The target is FK506-binding protein 1 of Saccharomyces cerevisiae, a peptidyl-prolyl isomerase. Its site is a pocket lined with aromatic side chains and rimmed by loops, and the binder is an antibody Fv.

Target sequence: SEVIEGNVKIDRISPGDGATFPKTGDLVTIHYTGTLENGQKFDSSVDRGSPFQCNIGVGQVIKGWDVGIPKLSVGEKARLTIPGPYAYGPRGFPGLIPPNSTLVFDVELLKVN

Starting design: VH: QVQLQESGPGLVKPSETLSLTCTVSGFTFTPYLVHWVRQAPGKGLEWLGVIDFEEDTHYNTPFTSRLTISVDTSKNQFSLKLSSVTAADTAVYYCARETPLHSGHWGQGTLVTVSS VL: EIVLTQSPDFQSVTPKEKVTITCRASQSVLFFLHWYQQKPDQSPKLLIKHADTRASGIPSRFSGSGSGTDFTLTINSLEAEDAATYYCQQDYTILLTFGQGTKLEIK

Binder residues are marked HC (heavy chain) or LC (light chain), target residues are unmarked, and numbering is sequential along each chain. At the start, HC Leu101 of CDR-H3 sits in the pocket against Tyr32, Phe52, Trp65 and Phe105, while surrounding CDRs meet the rim from Val58 to Lys63 and Pro85 to Leu96.

All structures and outcomes here are computed predictions, with no binding measured. Each variant is compared with the parent, the best design so far.

## Variant 1

Q: What do HC P31R and HC L101I do?

A: The prediction is about level, so the parent stays. HC Arg31 in CDR-H1 keeps the Leu96 contact and hydrogen-bonds to the Phe42 backbone. HC Ile101 adds Val61 to its pocket contacts but loses a backbone hydrogen bond to Tyr88.

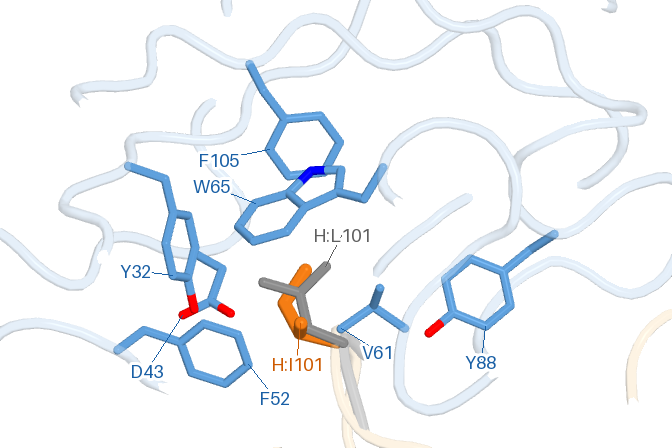
HC L101I is shown with the old side chain gray, the new one orange, and target residues including Val61, Trp65 and Tyr88 blue. Here and below, any dashes link polar atoms that lie close in one sampled model; the text goes by what most predictions agree on, which may be fewer bonds.

## Variant 2

Q: How do HC T99S and LC Y92W fare?

A: They score much like the parent and are dropped. HC position 99 remains marginal to the interface, and LC Trp92 in CDR-L3 repeats tyrosine's Pro90 contact and backbone hydrogen bond with Arg91.

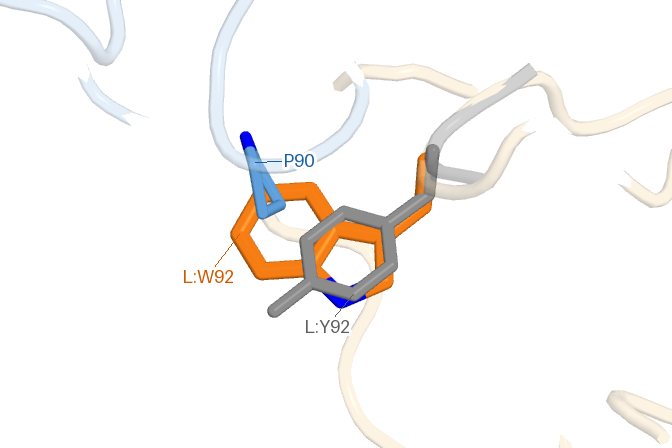
LC Y92W appears beside Pro90.

## Variant 3

Q: What follows from LC H50Q and LC T53W in CDR-L2?

A: The pair is predicted to weaken binding greatly. LC Gln50 gives up histidine's packing against Ile62 and Lys63, while LC Trp53 trades Val58 for Gly59, Ile62, Lys63 and Asp66. HC Leu101 loses Tyr32 and Trp65, suggesting that changes at the rim disturb its seating.

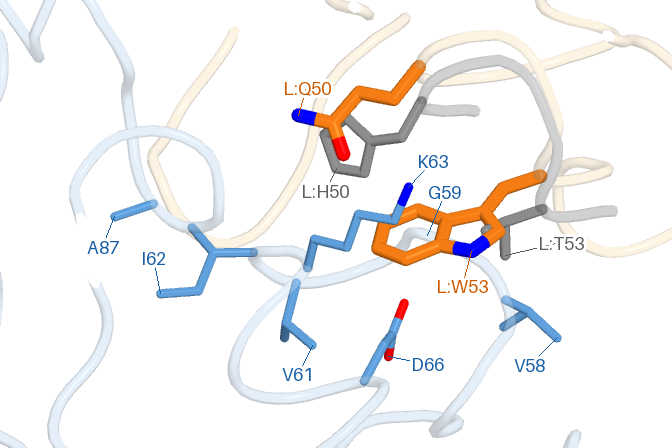
LC H50Q and T53W are drawn with Val58, Ile62, Lys63 and Asp66.

## Variant 4

Q: How do LC F32I and LC Y92L compare with the parent?

A: They come out behind in the prediction. LC Phe32 in CDR-L1 lies against Pro85, Tyr88 and Gly89, whereas isoleucine only grazes Pro90. LC Leu92 preserves tyrosine's contacts, making the lost phenyl ring the likelier cause.

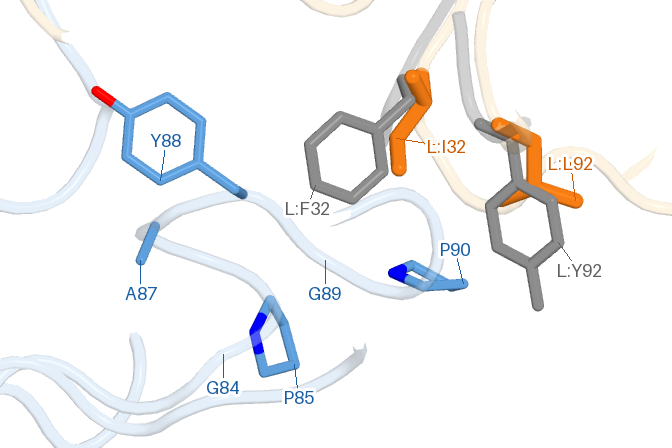
LC F32I and Y92L appear with Pro85, Tyr88, Gly89 and Pro90.

## Variant 5

Q: What is the effect of HC T30E with LC D91W?

A: They are expected to hurt badly. HC position 30 has no stable target contact either way. LC Trp91 rests against Arg91, which aspartate only brushed, but HC Leu101 loses Trp65 and HC Ser103 loses its backbone bond with Gln60. Added bulk, or less negative charge near Arg91, may be responsible.

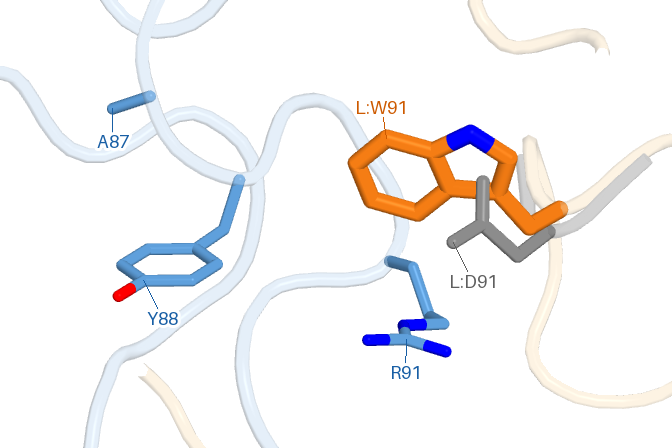
LC D91W is shown with Ala87, Tyr88 and Arg91.

## Variant 6

Q: What happens with HC P31L and LC F32L?

A: This variant is inferior by the score. HC Leu31 still meets Leu96, but LC Leu32 retains only a faint contact with Pro85. An aliphatic side chain again seems unable to replace the flat ring against this loop.

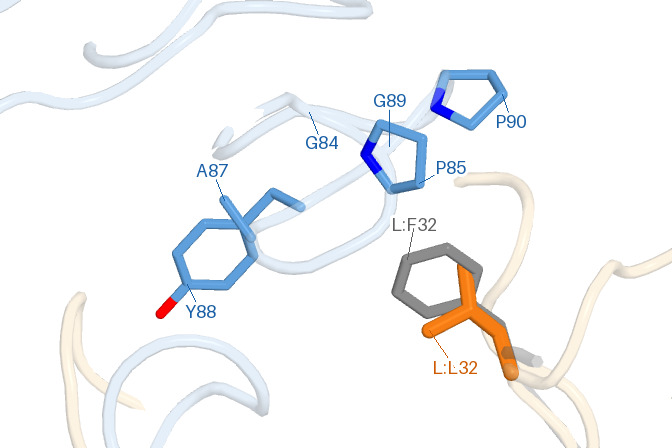
LC F32L is drawn with Pro85, Tyr88 and Gly89.

## Variant 7

Q: Where do HC S103Y and LC T93E leave the design?

A: Predicted binding hardly moves, and the parent stays. HC Tyr103 exchanges serine's hydrogen bond to the Gly59 backbone for packing against Val61 and Ile62, perhaps an even trade. LC position 93 only skims Arg91 before and after.

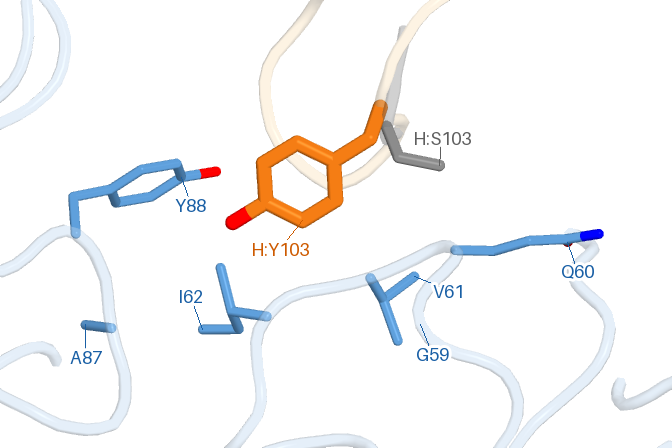
HC S103Y appears with Gly59, Gln60, Val61 and Ile62.

## Variant 8

Q: What comes of pairing HC P31M with HC L101I?

A: The scores roughly tie, and neither is kept. HC Met31 reaches Asp43 as well as Leu96. HC Ile101 adds Val61, this time retaining the Tyr88 bond, so the pocket appears to accept either isomer.

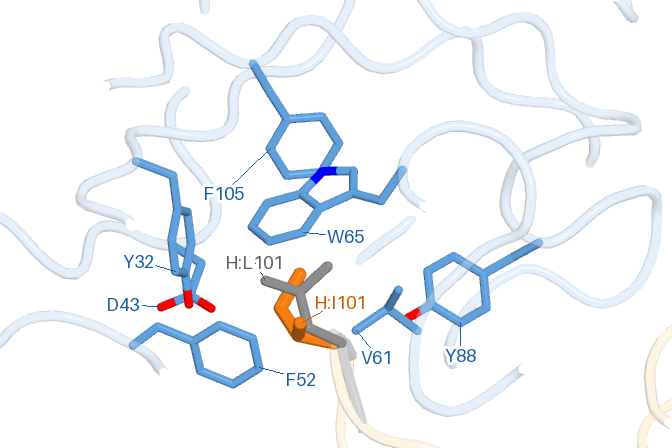
HC L101I is shown among Tyr32, Phe52, Val61, Trp65 and Phe105.

## Variant 9

Q: How do HC P31F and HC D52N perform?

A: They are predicted to make little difference and are set aside. HC Phe31 touches Leu96 as proline does. In CDR-H2, HC Asn52 replaces packing against Pro94 with a hydrogen bond to its backbone, which an amide can donate.

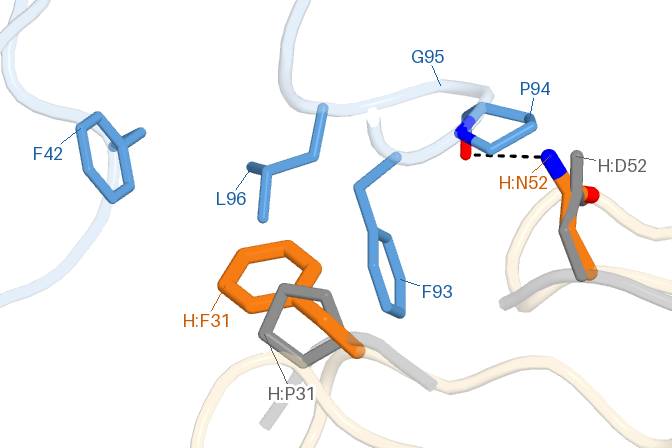
HC P31F and D52N appear with Phe93, Pro94 and Leu96.

## Variant 10

Q: What about HC P31W with LC Y92F?

A: The score is essentially unchanged, so the parent remains. HC Trp31 adds a hydrogen bond to Asp43, though HC Leu101 loses Trp65. LC Phe92 keeps the Pro90 and Arg91 contacts, suggesting that tyrosine's hydroxyl is dispensable.

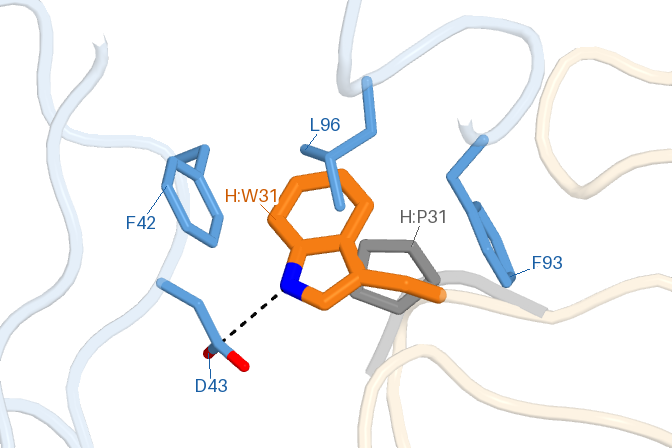
HC P31W is drawn with Asp43 and Leu96.

## Variant 11

Q: What do HC D52N and HC P100V do together?

A: They come out slightly ahead in the prediction and form the new parent. HC Asn52 again bonds to the Pro94 backbone. HC Val100 loses proline's backbone bond to Tyr88 but adds Phe42 and Asp43 to its Phe93 and Leu96 contacts. Fuller packing at the pocket's edge may explain the gain, though neither substitution is tested alone.

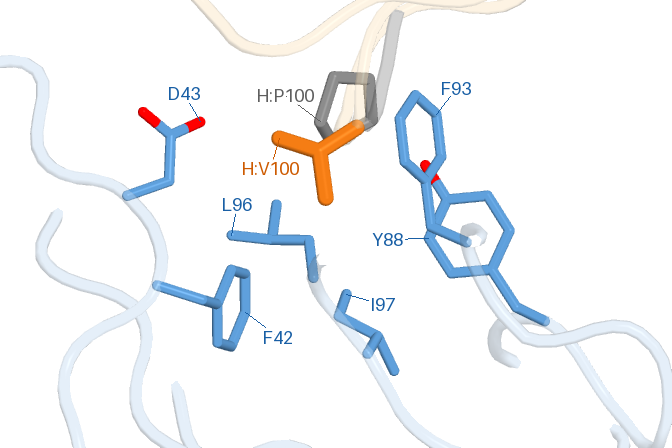
HC P100V is shown with Phe42, Asp43, Phe93 and Leu96.

## Variant 12

Q: How do HC L101M and LC R54W fare?

A: They are predicted to weaken binding. HC Met101 meets the same aromatic residues as leucine but lacks the backbone bond to Tyr88. LC position 54 stays at the fringe of Gly57 and Val58, while LC Leu30 loses Pro85 and LC His50 loses Ile62. The contacts do not single out a cause.

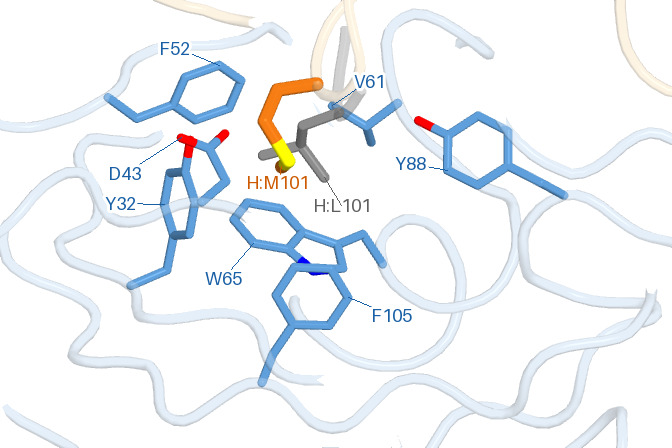
HC L101M appears among Tyr32, Phe52, Trp65, Tyr88 and Phe105.

## Variant 13

Q: What results from HC T30Q and LC R54S?

A: The prediction stays about even, and neither is adopted. HC Gln30, like threonine, makes no lasting target contact, and LC Ser54 is as loosely engaged with Gly57 and Val58 as arginine.

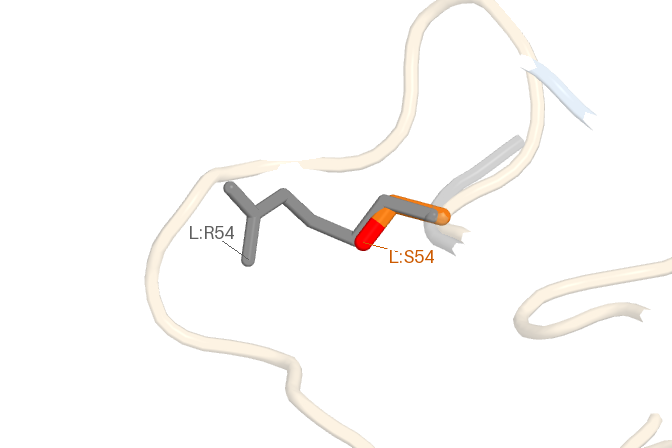
LC R54S is shown with no target residue near enough to draw.

## Variant 14

Q: How do HC P31F and LC I94V compare with the parent?

A: They score about the same and are not retained. HC Phe31 gains Asp43, while the shorter LC Val94 largely withdraws from Arg91 and Pro94. These changes may offset each other, or both may be minor.

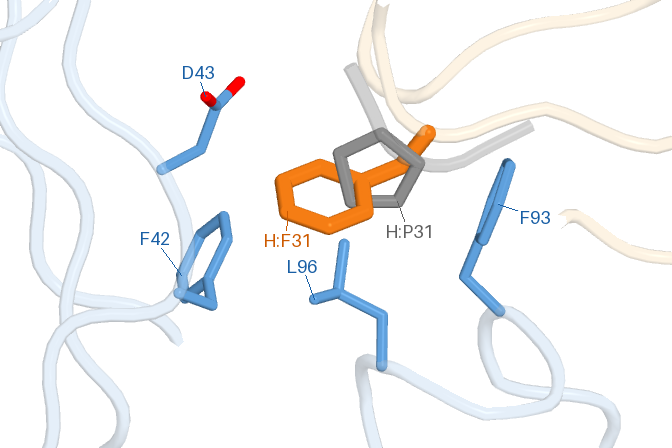
HC P31F is drawn with Phe42, Asp43, Phe93 and Leu96.

## Variant 15

Q: What is the effect of LC F32Y and LC I94E?

A: The pair is expected to hurt. LC Tyr32 hydrogen-bonds to the backbone of Pro85, Ala87 and Gly89 but no longer packs against the first two. LC Glu94 keeps Pro94 and loses Arg91, forming no salt bridge. The cost of taking polar groups out of water may outweigh the new bonds.

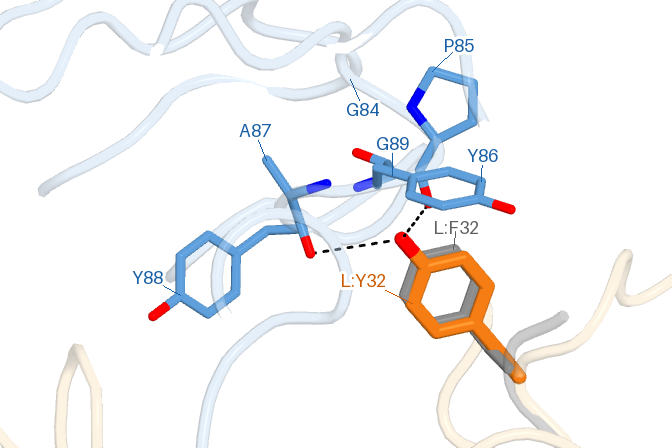
LC F32Y appears with Pro85, Ala87, Tyr88 and Gly89.

## Variant 16

Q: What happens with HC L101M and HC H102L?

A: The variant is slightly superior by the score and becomes the parent. HC Met101 again keeps the aromatic contacts without the Tyr88 bond, and HC Leu102 reaches Gln60 as well as histidine's partner, Phe52. The contrast with variant 12 suggests that the accompanying substitution matters, leaving methionine's own contribution uncertain.

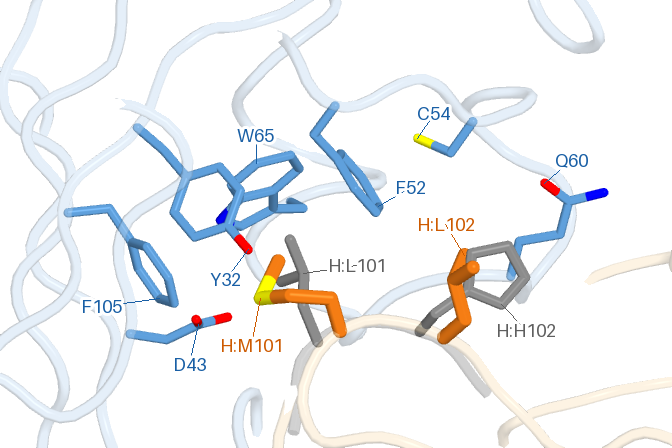
HC L101M and H102L are shown with Tyr32, Phe52, Gln60 and Trp65.

## Variant 17

Q: What follows from LC F31I and LC R54L?

A: They are predicted to strengthen binding, and both are kept. LC Phe31 only grazes Lys63 in the parent, whereas isoleucine nestles against Lys63 and Tyr86. LC Leu54 remains peripheral, and LC Thr53 gains a hydrogen bond to Lys63. A better fit of the branched side chain is plausible, although removing arginine may also contribute.

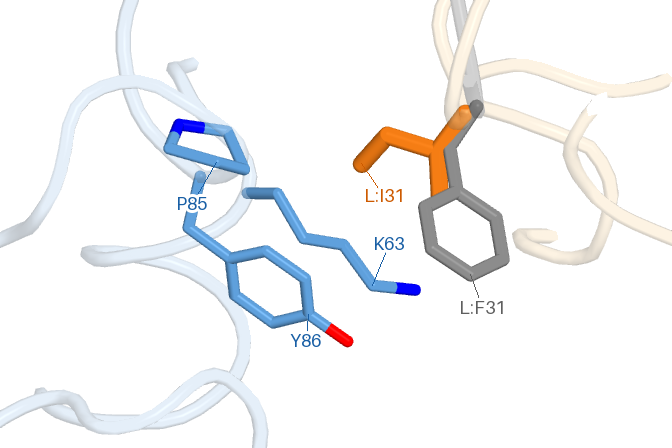
LC F31I is drawn with Lys63, Pro85 and Tyr86.

## The final design

Variant 17 is the overall best and comes out far ahead of the start in the prediction, with a confidently modelled interface. It carries HC D52N, P100V, L101M and H102L, plus LC F31I and R54L.

Final sequence: VH: QVQLQESGPGLVKPSETLSLTCTVSGFTFTPYLVHWVRQAPGKGLEWLGVINFEEDTHYNTPFTSRLTISVDTSKNQFSLKLSSVTAADTAVYYCARETVMLSGHWGQGTLVTVSS VL: EIVLTQSPDFQSVTPKEKVTITCRASQSVLIFLHWYQQKPDQSPKLLIKHADTLASGIPSRFSGSGSGTDFTLTINSLEAEDAATYYCQQDYTILLTFGQGTKLEIK

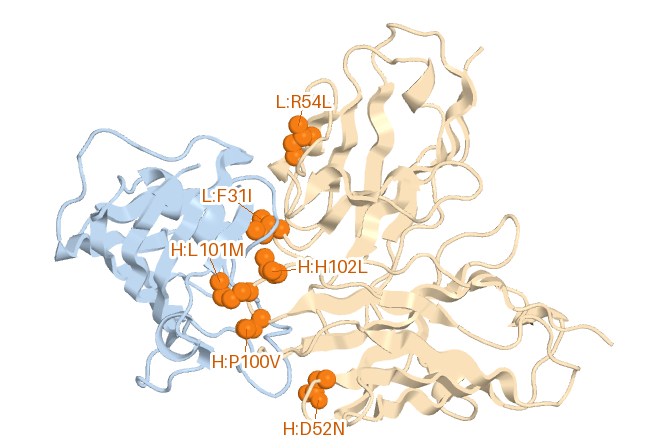
The whole complex shows the target in pale blue, the binder in pale orange, and side chains changed from the start as orange spheres.

The predictions favor a hydrophobic CDR-H3 tip: valine at HC 100 against Phe42, Phe93 and Leu96, methionine, leucine or isoleucine at HC 101 in the aromatic pocket, and leucine at HC 102 beside Phe52. At the rim they favor phenylalanine at LC 32 and isoleucine at LC 31. Polar contacts frame this core, with HC Asn52 bonding to the Pro94 backbone and salt bridges, never varied here, joining HC Glu98 to Arg91 and LC Asp52 to Lys63.

HC 31 and LC 92 accept several side chains without evident predicted gain. Because substitutions come in pairs, individual blame is tentative, but the predictions disfavor replacing LC Phe32, putting tryptophan at LC 91, or combining glutamine at LC 50 with tryptophan at LC 53. Overall, they favor added nonpolar packing that leaves the existing pocket and rim contacts in place.